# Nanobody variants against a dinitrogenase iron-molybdenum cofactor biosynthesis domain-containing protein

Target sequence: MKVAFPTEDGKTVSKHFGRSNYFLIYDTETKEKKLVENPHGKQRDVMGHVKLLKLLLKEGVSKVVCWNIGMRMREDLKEAGIKVELTDELDIPKCLGDKT

Starting nanobody (VHH): QVQLVESGGGSVQAGGSLRLSCAASGYTDSIFAVAWFRQAPGKGDERVAVIQIRGGYENYADSVKGRFTISQDNAKNTVYLQMNSLKPEDTALYYCASAVEIRRGTIIFNWGQGTQVTVSS

Computed backbone of the complex, before any changes:
Amino acid sequence: MKVAFPTEDGKTVSKHFGRSNYFLIYDTETKEKKLVENPHGKQRDVMGHVKLLKLLLKEGVSKVVCWNIGMRMREDLKEAGIKVELTDELDIPKCLGDKT
Amino acid sequence: QVQLVESGGGSVQAGGSLRLSCAASGYTDSIFAVAWFRQAPGKGDERVAVIQIRGGYENYADSVKGRFTISQDNAKNTVYLQMNSLKPEDTALYYCASAVEIRRGTIIFNWGQGTQVTVSS
């Protein structure tokens, strides 16, 4: 399955899910990591929820791991079949159980 | 409003194939994605496939990759799920959902009632 983490640097979970500049997408089957730009980003575009959902669906994301998320975005993700997991662990390698 | 009607379910032996249809009516021009979900007894809902209507991008759950194919026929406002090499584990109520943009940044989801698929060993 594919898991997305909001991030600024590919290494730490951003505390702002919808406002991070990137997502790190991790494929648990292949162990591949992909850093993608967040179309919602800094610009607070009113279309940002749709653009973000389209990105996550295009990448095949089935779970998001984040520190915090807005209630409307969490509902949209749930309705789209994307699980939301909240975490206090901000080190992405630790979230993955990575042995790097 | 978008209404979704599933069809094509039924009983089949393991190794068999079925094709499900998800026919959409209403404000179909605003649909940007359609997904197939399944609900098996004693399990939570699983999104098995999704297609983005205008981009054509498809994605599948790991459990069905290589066996299931999602597709669209825009002239009929219909999305299909071709299910091959069926297993008893695929037994579930299959239903489709549409994601609709109804105004700037607002997403509405619509759900069909579902069609039963039963795979016997």

The site centred on two helical stretches of the target, one carrying H49, V50, L53, K54, L57 and K58, the other R72, D76, E79 and A80. Binder F32 (CDR1) and E101, I107 and F109 (CDR3) lay against these helices. CDR2 met target K54 to G60, while binder framework residues F37, R47, D62 and W111 contacted the neighbouring surface.

All structures and binding effects described here were predicted by computation, not measured. Numbering is sequential along each chain and follows no antibody scheme. Mutations always refer to the binder, and each variant was made from and compared with the template, the best design up to that point.

## Contacts along the target helices

F32->L + V50->P was predicted to weaken binding greatly. The variant had no reliable pose, so its contacts could not be read. In the template, F32 rested on target V50, L53 and K54, while the binder's own V50, in CDR2, only grazed target L57. Leucine offers less surface than phenylalanine and proline can distort a strand, so either mutation could have been responsible.

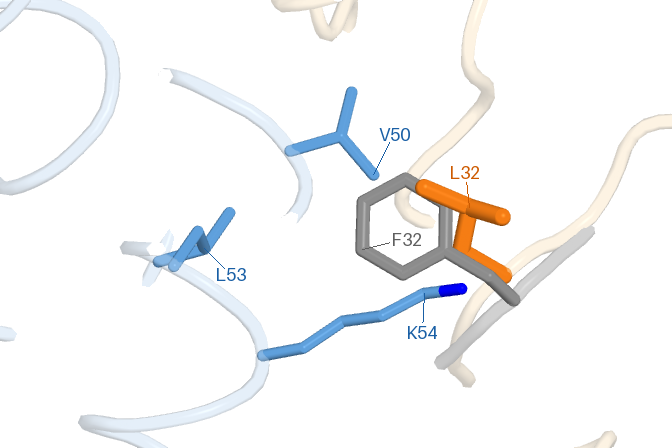
F32->L overlaid on the template's pose near target V50, L53 and K54, with the old side chain gray, the new one orange and target residues blue. Only one of the repeated predictions is pictured each time, with dashes for its possible hydrogen bonds; only those that persist from model to model count as bonds in the text.

With F32->L + E101->H + I107->L, the modelled interaction became much weaker, and no dependable complex emerged. E101 had lain against target M47 and V50, and I107 against H49, V50, L53 and D76. All three mutated residues had therefore shared target V50, and reshaping them together may have spoiled the fit around it.

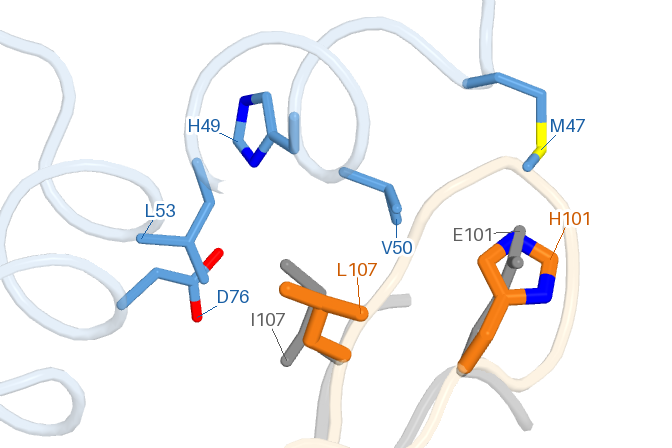
I107->L and E101->H overlaid on the template's pose near target M47, H49, V50, L53 and D76.

V50->W + Y57->E + I107->E was expected to reduce affinity sharply. The binder's placement became uncertain. Y57 in CDR2 had leaned on target K58, which a glutamate might suit, but a glutamate at 107 would bring charge to a partly hydrophobic patch beside target D76. Tryptophan also added considerable bulk at binder position 50, and these effects could not be separated.

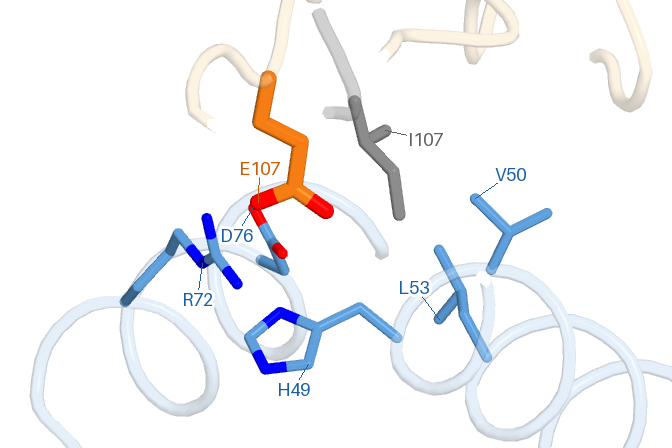
I107->E overlaid on the template's pose near target H49, V50, L53, R72 and D76.

F32->L + N59->D was expected to hurt badly, and the model settled on no convincing arrangement. N59 in CDR2 had hydrogen-bonded to the backbone of target L57 and K58 and touched G60. Asparagine can donate hydrogen bonds to the carbonyls exposed at a helix end, whereas aspartate cannot. That was a plausible cause, although F32->L was present again.

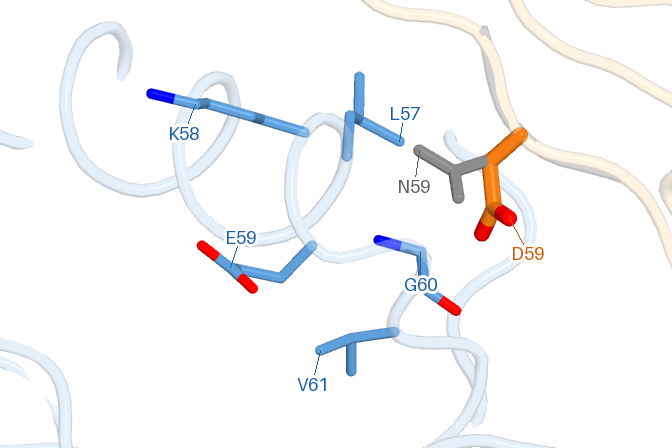
N59->D overlaid on the template's pose near target L57, K58, E59, G60 and V61.

## CDR3 and the helix beginning at G48

G105->D was predicted to strengthen binding, and the variant became the template. The glycine in CDR3 had only skimmed target V46, M47, H49, V50 and R72. Aspartate packed against V46 and H49 and hydrogen-bonded to the backbone of H49 and V50. These two lie in the first turn of a helix, where free backbone NH groups welcome a carboxylate, so D105 probably acted as a helix cap. Elsewhere, binder F37 gained contact with target A80, and binder E101 lost contact with target M47.

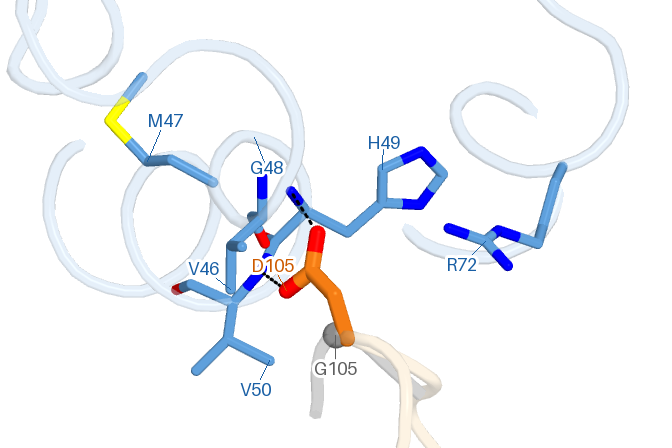
G105->D with target V46, M47, G48, H49, V50 and R72.

F32->S + F109->L made the modelled interaction far weaker and left no trustworthy pose. In this template, F109 bridged the two helices, touching target L53, D76, E79 and A80. Both mutations replaced an aromatic ring with something smaller, which probably stripped away packing surface, though neither could be blamed individually.

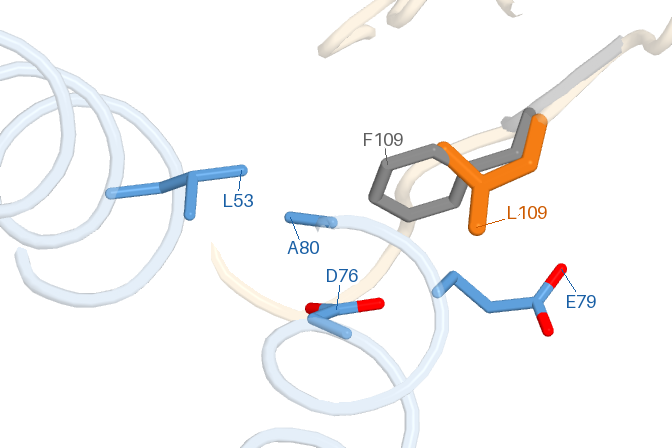
F109->L overlaid on the template's pose near target L53, D76, E79 and A80.

D105->E was expected to reduce affinity severely, and the complex could no longer be placed with confidence. The mutation kept the charge and added just one methylene group. Since both glycine and aspartate had been accommodated, the longer side chain may have been unable to fit beside target V46 and H49 while reaching the helix backbone. Charge alone evidently did not account for the benefit of D105.

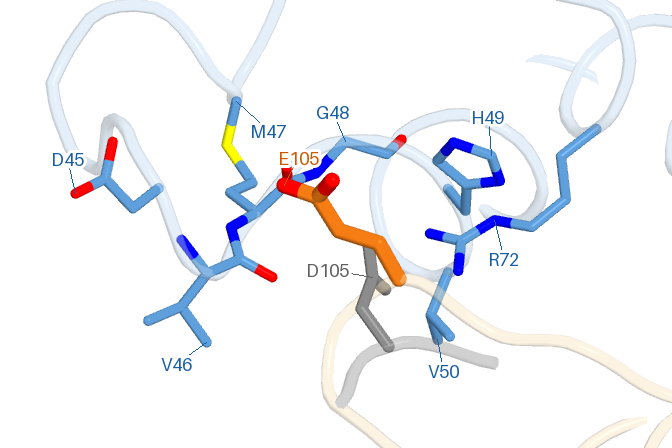
D105->E overlaid on the template's pose near target D45 to V50 and R72.

## CDR2 and the target lysines

Q52->M + G55->D was expected to enhance affinity, and both CDR2 mutations were carried forward. Q52 had touched target K54 and hydrogen-bonded to its backbone. Methionine gave up that bond but spread across K54, L57 and K58, where a leucine and two lysine stems offer nonpolar surface. G55 had made no lasting contact, whereas D55 formed a salt bridge with target K58. Binder N59 lost its bond to the K58 backbone. Better packing and charge pairing could both have contributed.

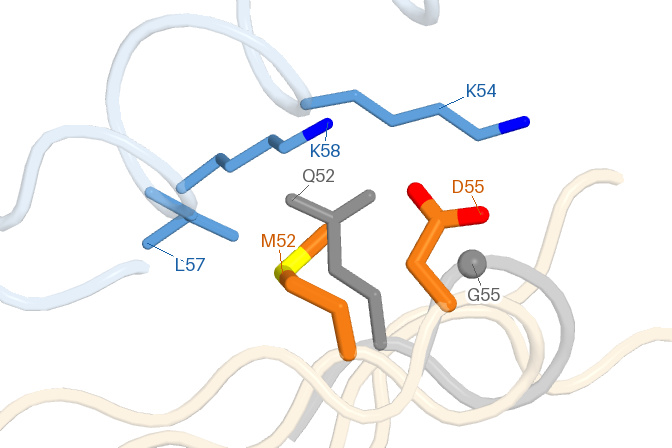
Q52->M and G55->D with target K54, L57 and K58.

## The CDR1 and CDR3 face

T106->R left predicted binding essentially unchanged and was not adopted. Like threonine, arginine at this CDR3 position merely brushed target V50 and R72, consistent with a peripheral role. A backbone hydrogen bond between binder D105 and target R72 disappeared without evident cost.

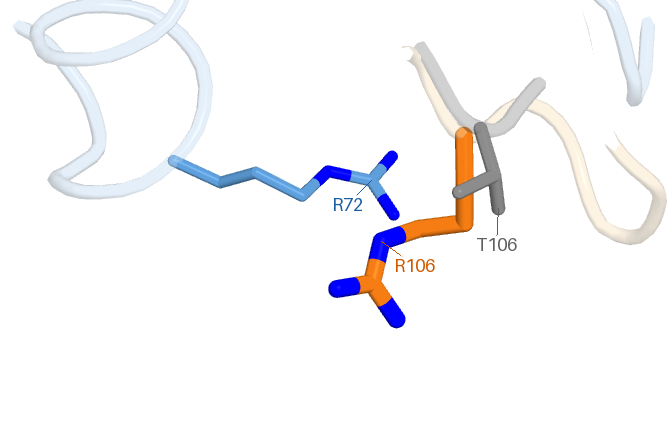
T106->R with target R72.

F32->E was predicted to weaken binding drastically, with no credible pose remaining. The ring had covered target V50 and K54 in this template. Although a glutamate might in principle pair with the lysine, it would cover the valine poorly and be costly to bury. This single mutation suggested that position 32 needed nonpolar bulk more than a complementary charge.

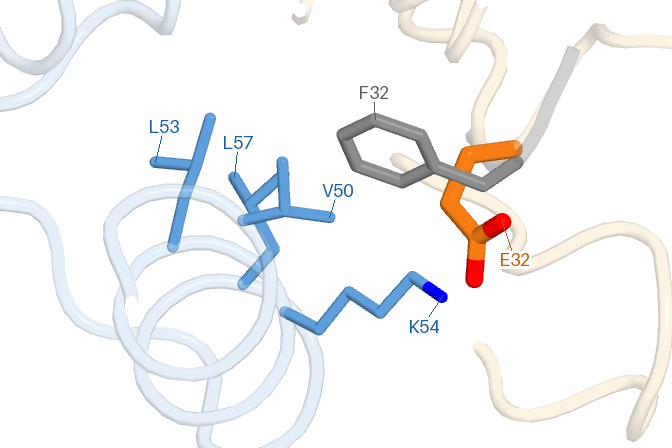
F32->E overlaid on the template's pose near target V50, L53, K54 and L57.

The modelled interaction was much weaker with F32->Q + I107->L + F109->K, which yielded no well-defined complex. Two aromatic rings became polar side chains, while I107, lying on target H49, V50, L53 and D76, changed shape. Any attraction between the new lysine and target D76 or E79 was apparently too little to offset the disturbed packing.

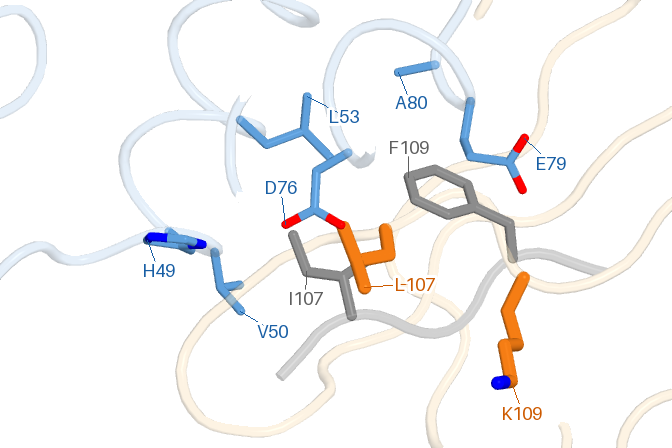
I107->L and F109->K overlaid on the template's pose near target H49, V50, L53, D76, E79 and A80.

V50->W + I107->L + F109->S was expected to hurt substantially. Here the binding geometry was unresolved even with F32 intact. Serine could hardly replace the F109 ring over target L53, D76, E79 and A80, but the altered branching at 107 or the large tryptophan near target L57 could also have interfered.

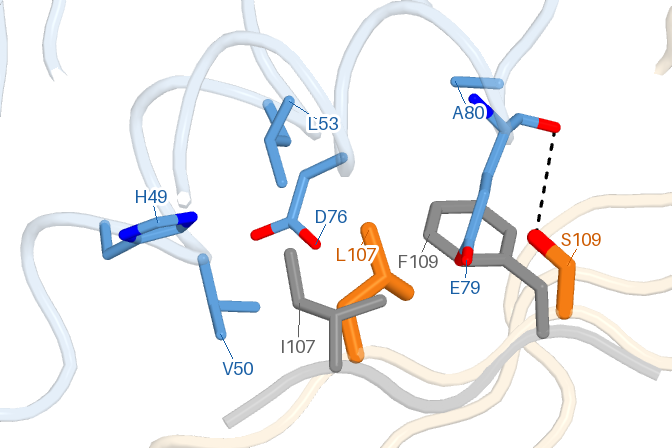
I107->L and F109->S with target H49, V50, L53, D76, E79 and A80.

## The rim of the interface

V34->T + E58->A made no appreciable difference to expected affinity, and the template was retained. Neither binder position, 34 in CDR1 or 58 in CDR2, held a persistent target contact before or after mutation. Binder N59 recovered its hydrogen bond to the target K58 backbone, which apparently was not enough to shift the outcome.

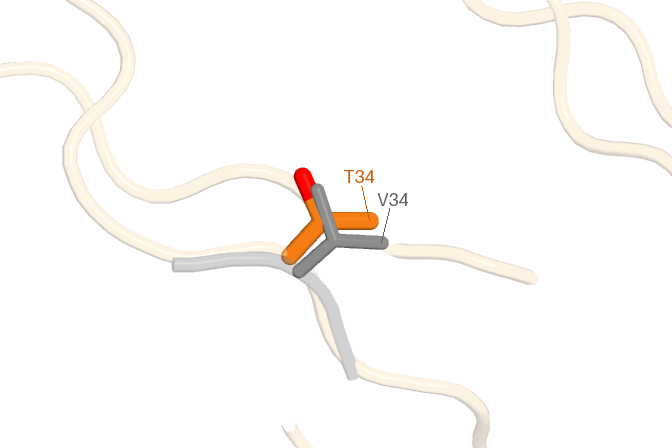
V34->T, with no target residue near enough to be drawn.

R54->A + Y57->T + T106->R was expected to help, and this variant became the template. Binder position 54 made no sustained contact as either residue, and T57 kept the tyrosine's contact with target K58. R106 now packed against target R72 despite their like charges, and binder N59 regained its bond to the K58 backbone. The contacts did not clearly explain the gain, as T106->R alone had been neutral and the same N59 bond had returned before without benefit. Removing a positive charge from a loop facing target K54 and K58 may have contributed.

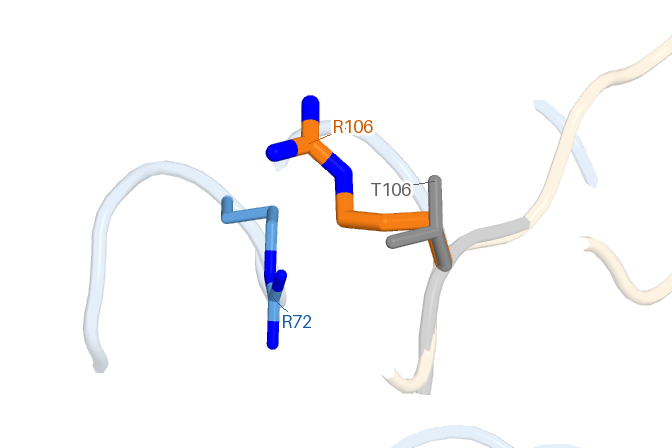
T106->R with target R72.

D55->N + N59->D + I107->F was predicted to weaken binding greatly, and its pose could not be established. The mutations removed the charge that paired with target K58, took away the donor to the L57 and K58 backbone, and put a ring where isoleucine had fitted against target V50, L53 and D76. Any of these could have been damaging.

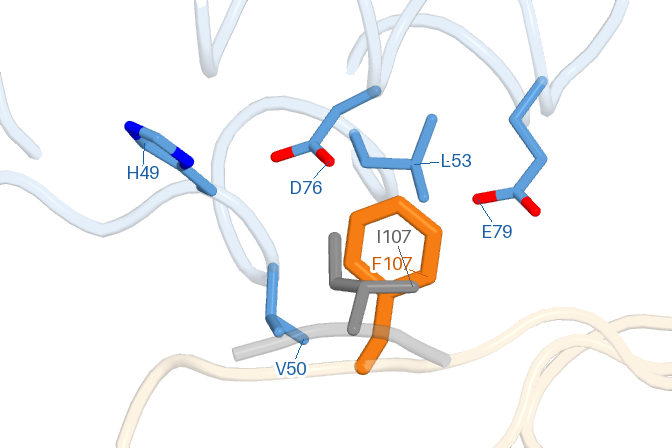
I107->F with target H49, V50, L53, D76 and E79.

N59->R + F109->W was expected to reduce affinity, though less severely, and was not kept. R59 retained the hydrogen bond to the target K58 backbone and touched target E59 and G60, but it lost the bond to L57 and approached the like-charged target K2. W109 kept target E79 and A80 while exchanging D76 for L57. Charge repulsion or the shifted ring could have accounted for the decline.

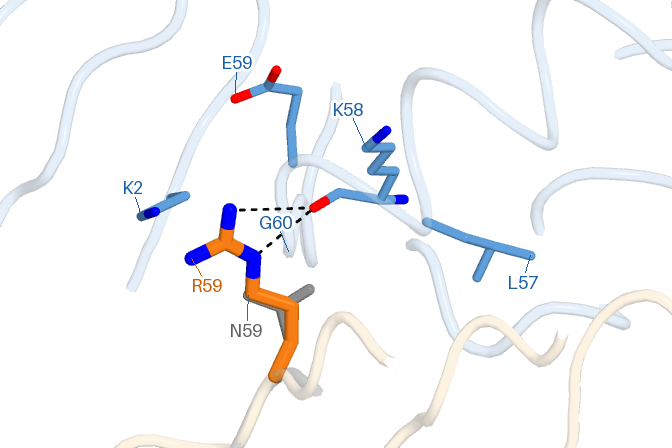
N59->R with target K2, L57, K58, E59 and G60.

## The resulting interface

The best design carried Q52->M + R54->A + G55->D + Y57->T + G105->D + T106->R. Its modelled interaction was far stronger than that of the starting nanobody, and its interface was predicted with confidence.

Final nanobody: QVQLVESGGGSVQAGGSLRLSCAASGYTDSIFAVAWFRQAPGKGDERVAVIMIADGTENYADSVKGRFTISQDNAKNTVYLQMNSLKPEDTALYYCASAVEIRRDRIIFNWGQGTQVTVSS

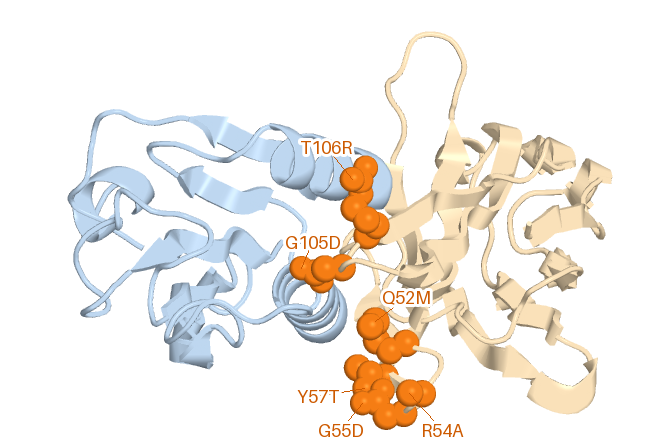
The whole final complex, with the target pale blue, the binder pale orange and side chains that differ from the start as orange spheres.

In this model, D105 hydrogen-bonded to the backbone of target G48, H49 and V50, and binder E101 formed a salt bridge with target K54. Binder R47 still bonded to the backbone of target V61 and A80, although the framework contacts were never tested by mutation.

Overall, the predictions favored a hydrophobic centre, with binder F32 over target V50 and K54, I107 over V50, L53 and D76, and F109 over D76, E79 and A80. Every variant altering one of these three fared worse, although only F32->E was tested alone. Around that centre, they favored a short carboxylate, D105, at the start of the target helix and a neutral hydrogen-bond donor, N59, at its end, the latter inferred from combined mutations. The pairing of flexible, nonpolar M52 with acidic D55 suited target K54, L57 and K58. Binder positions 34, 54, 57, 58 and 106 tolerated the changes found in neutral or improved variants. The predictions argued against lengthening D105 to glutamate or placing an acid at 32 and, less conclusively, against charging position 59 or changing the size or polarity of the central hydrophobic side chains.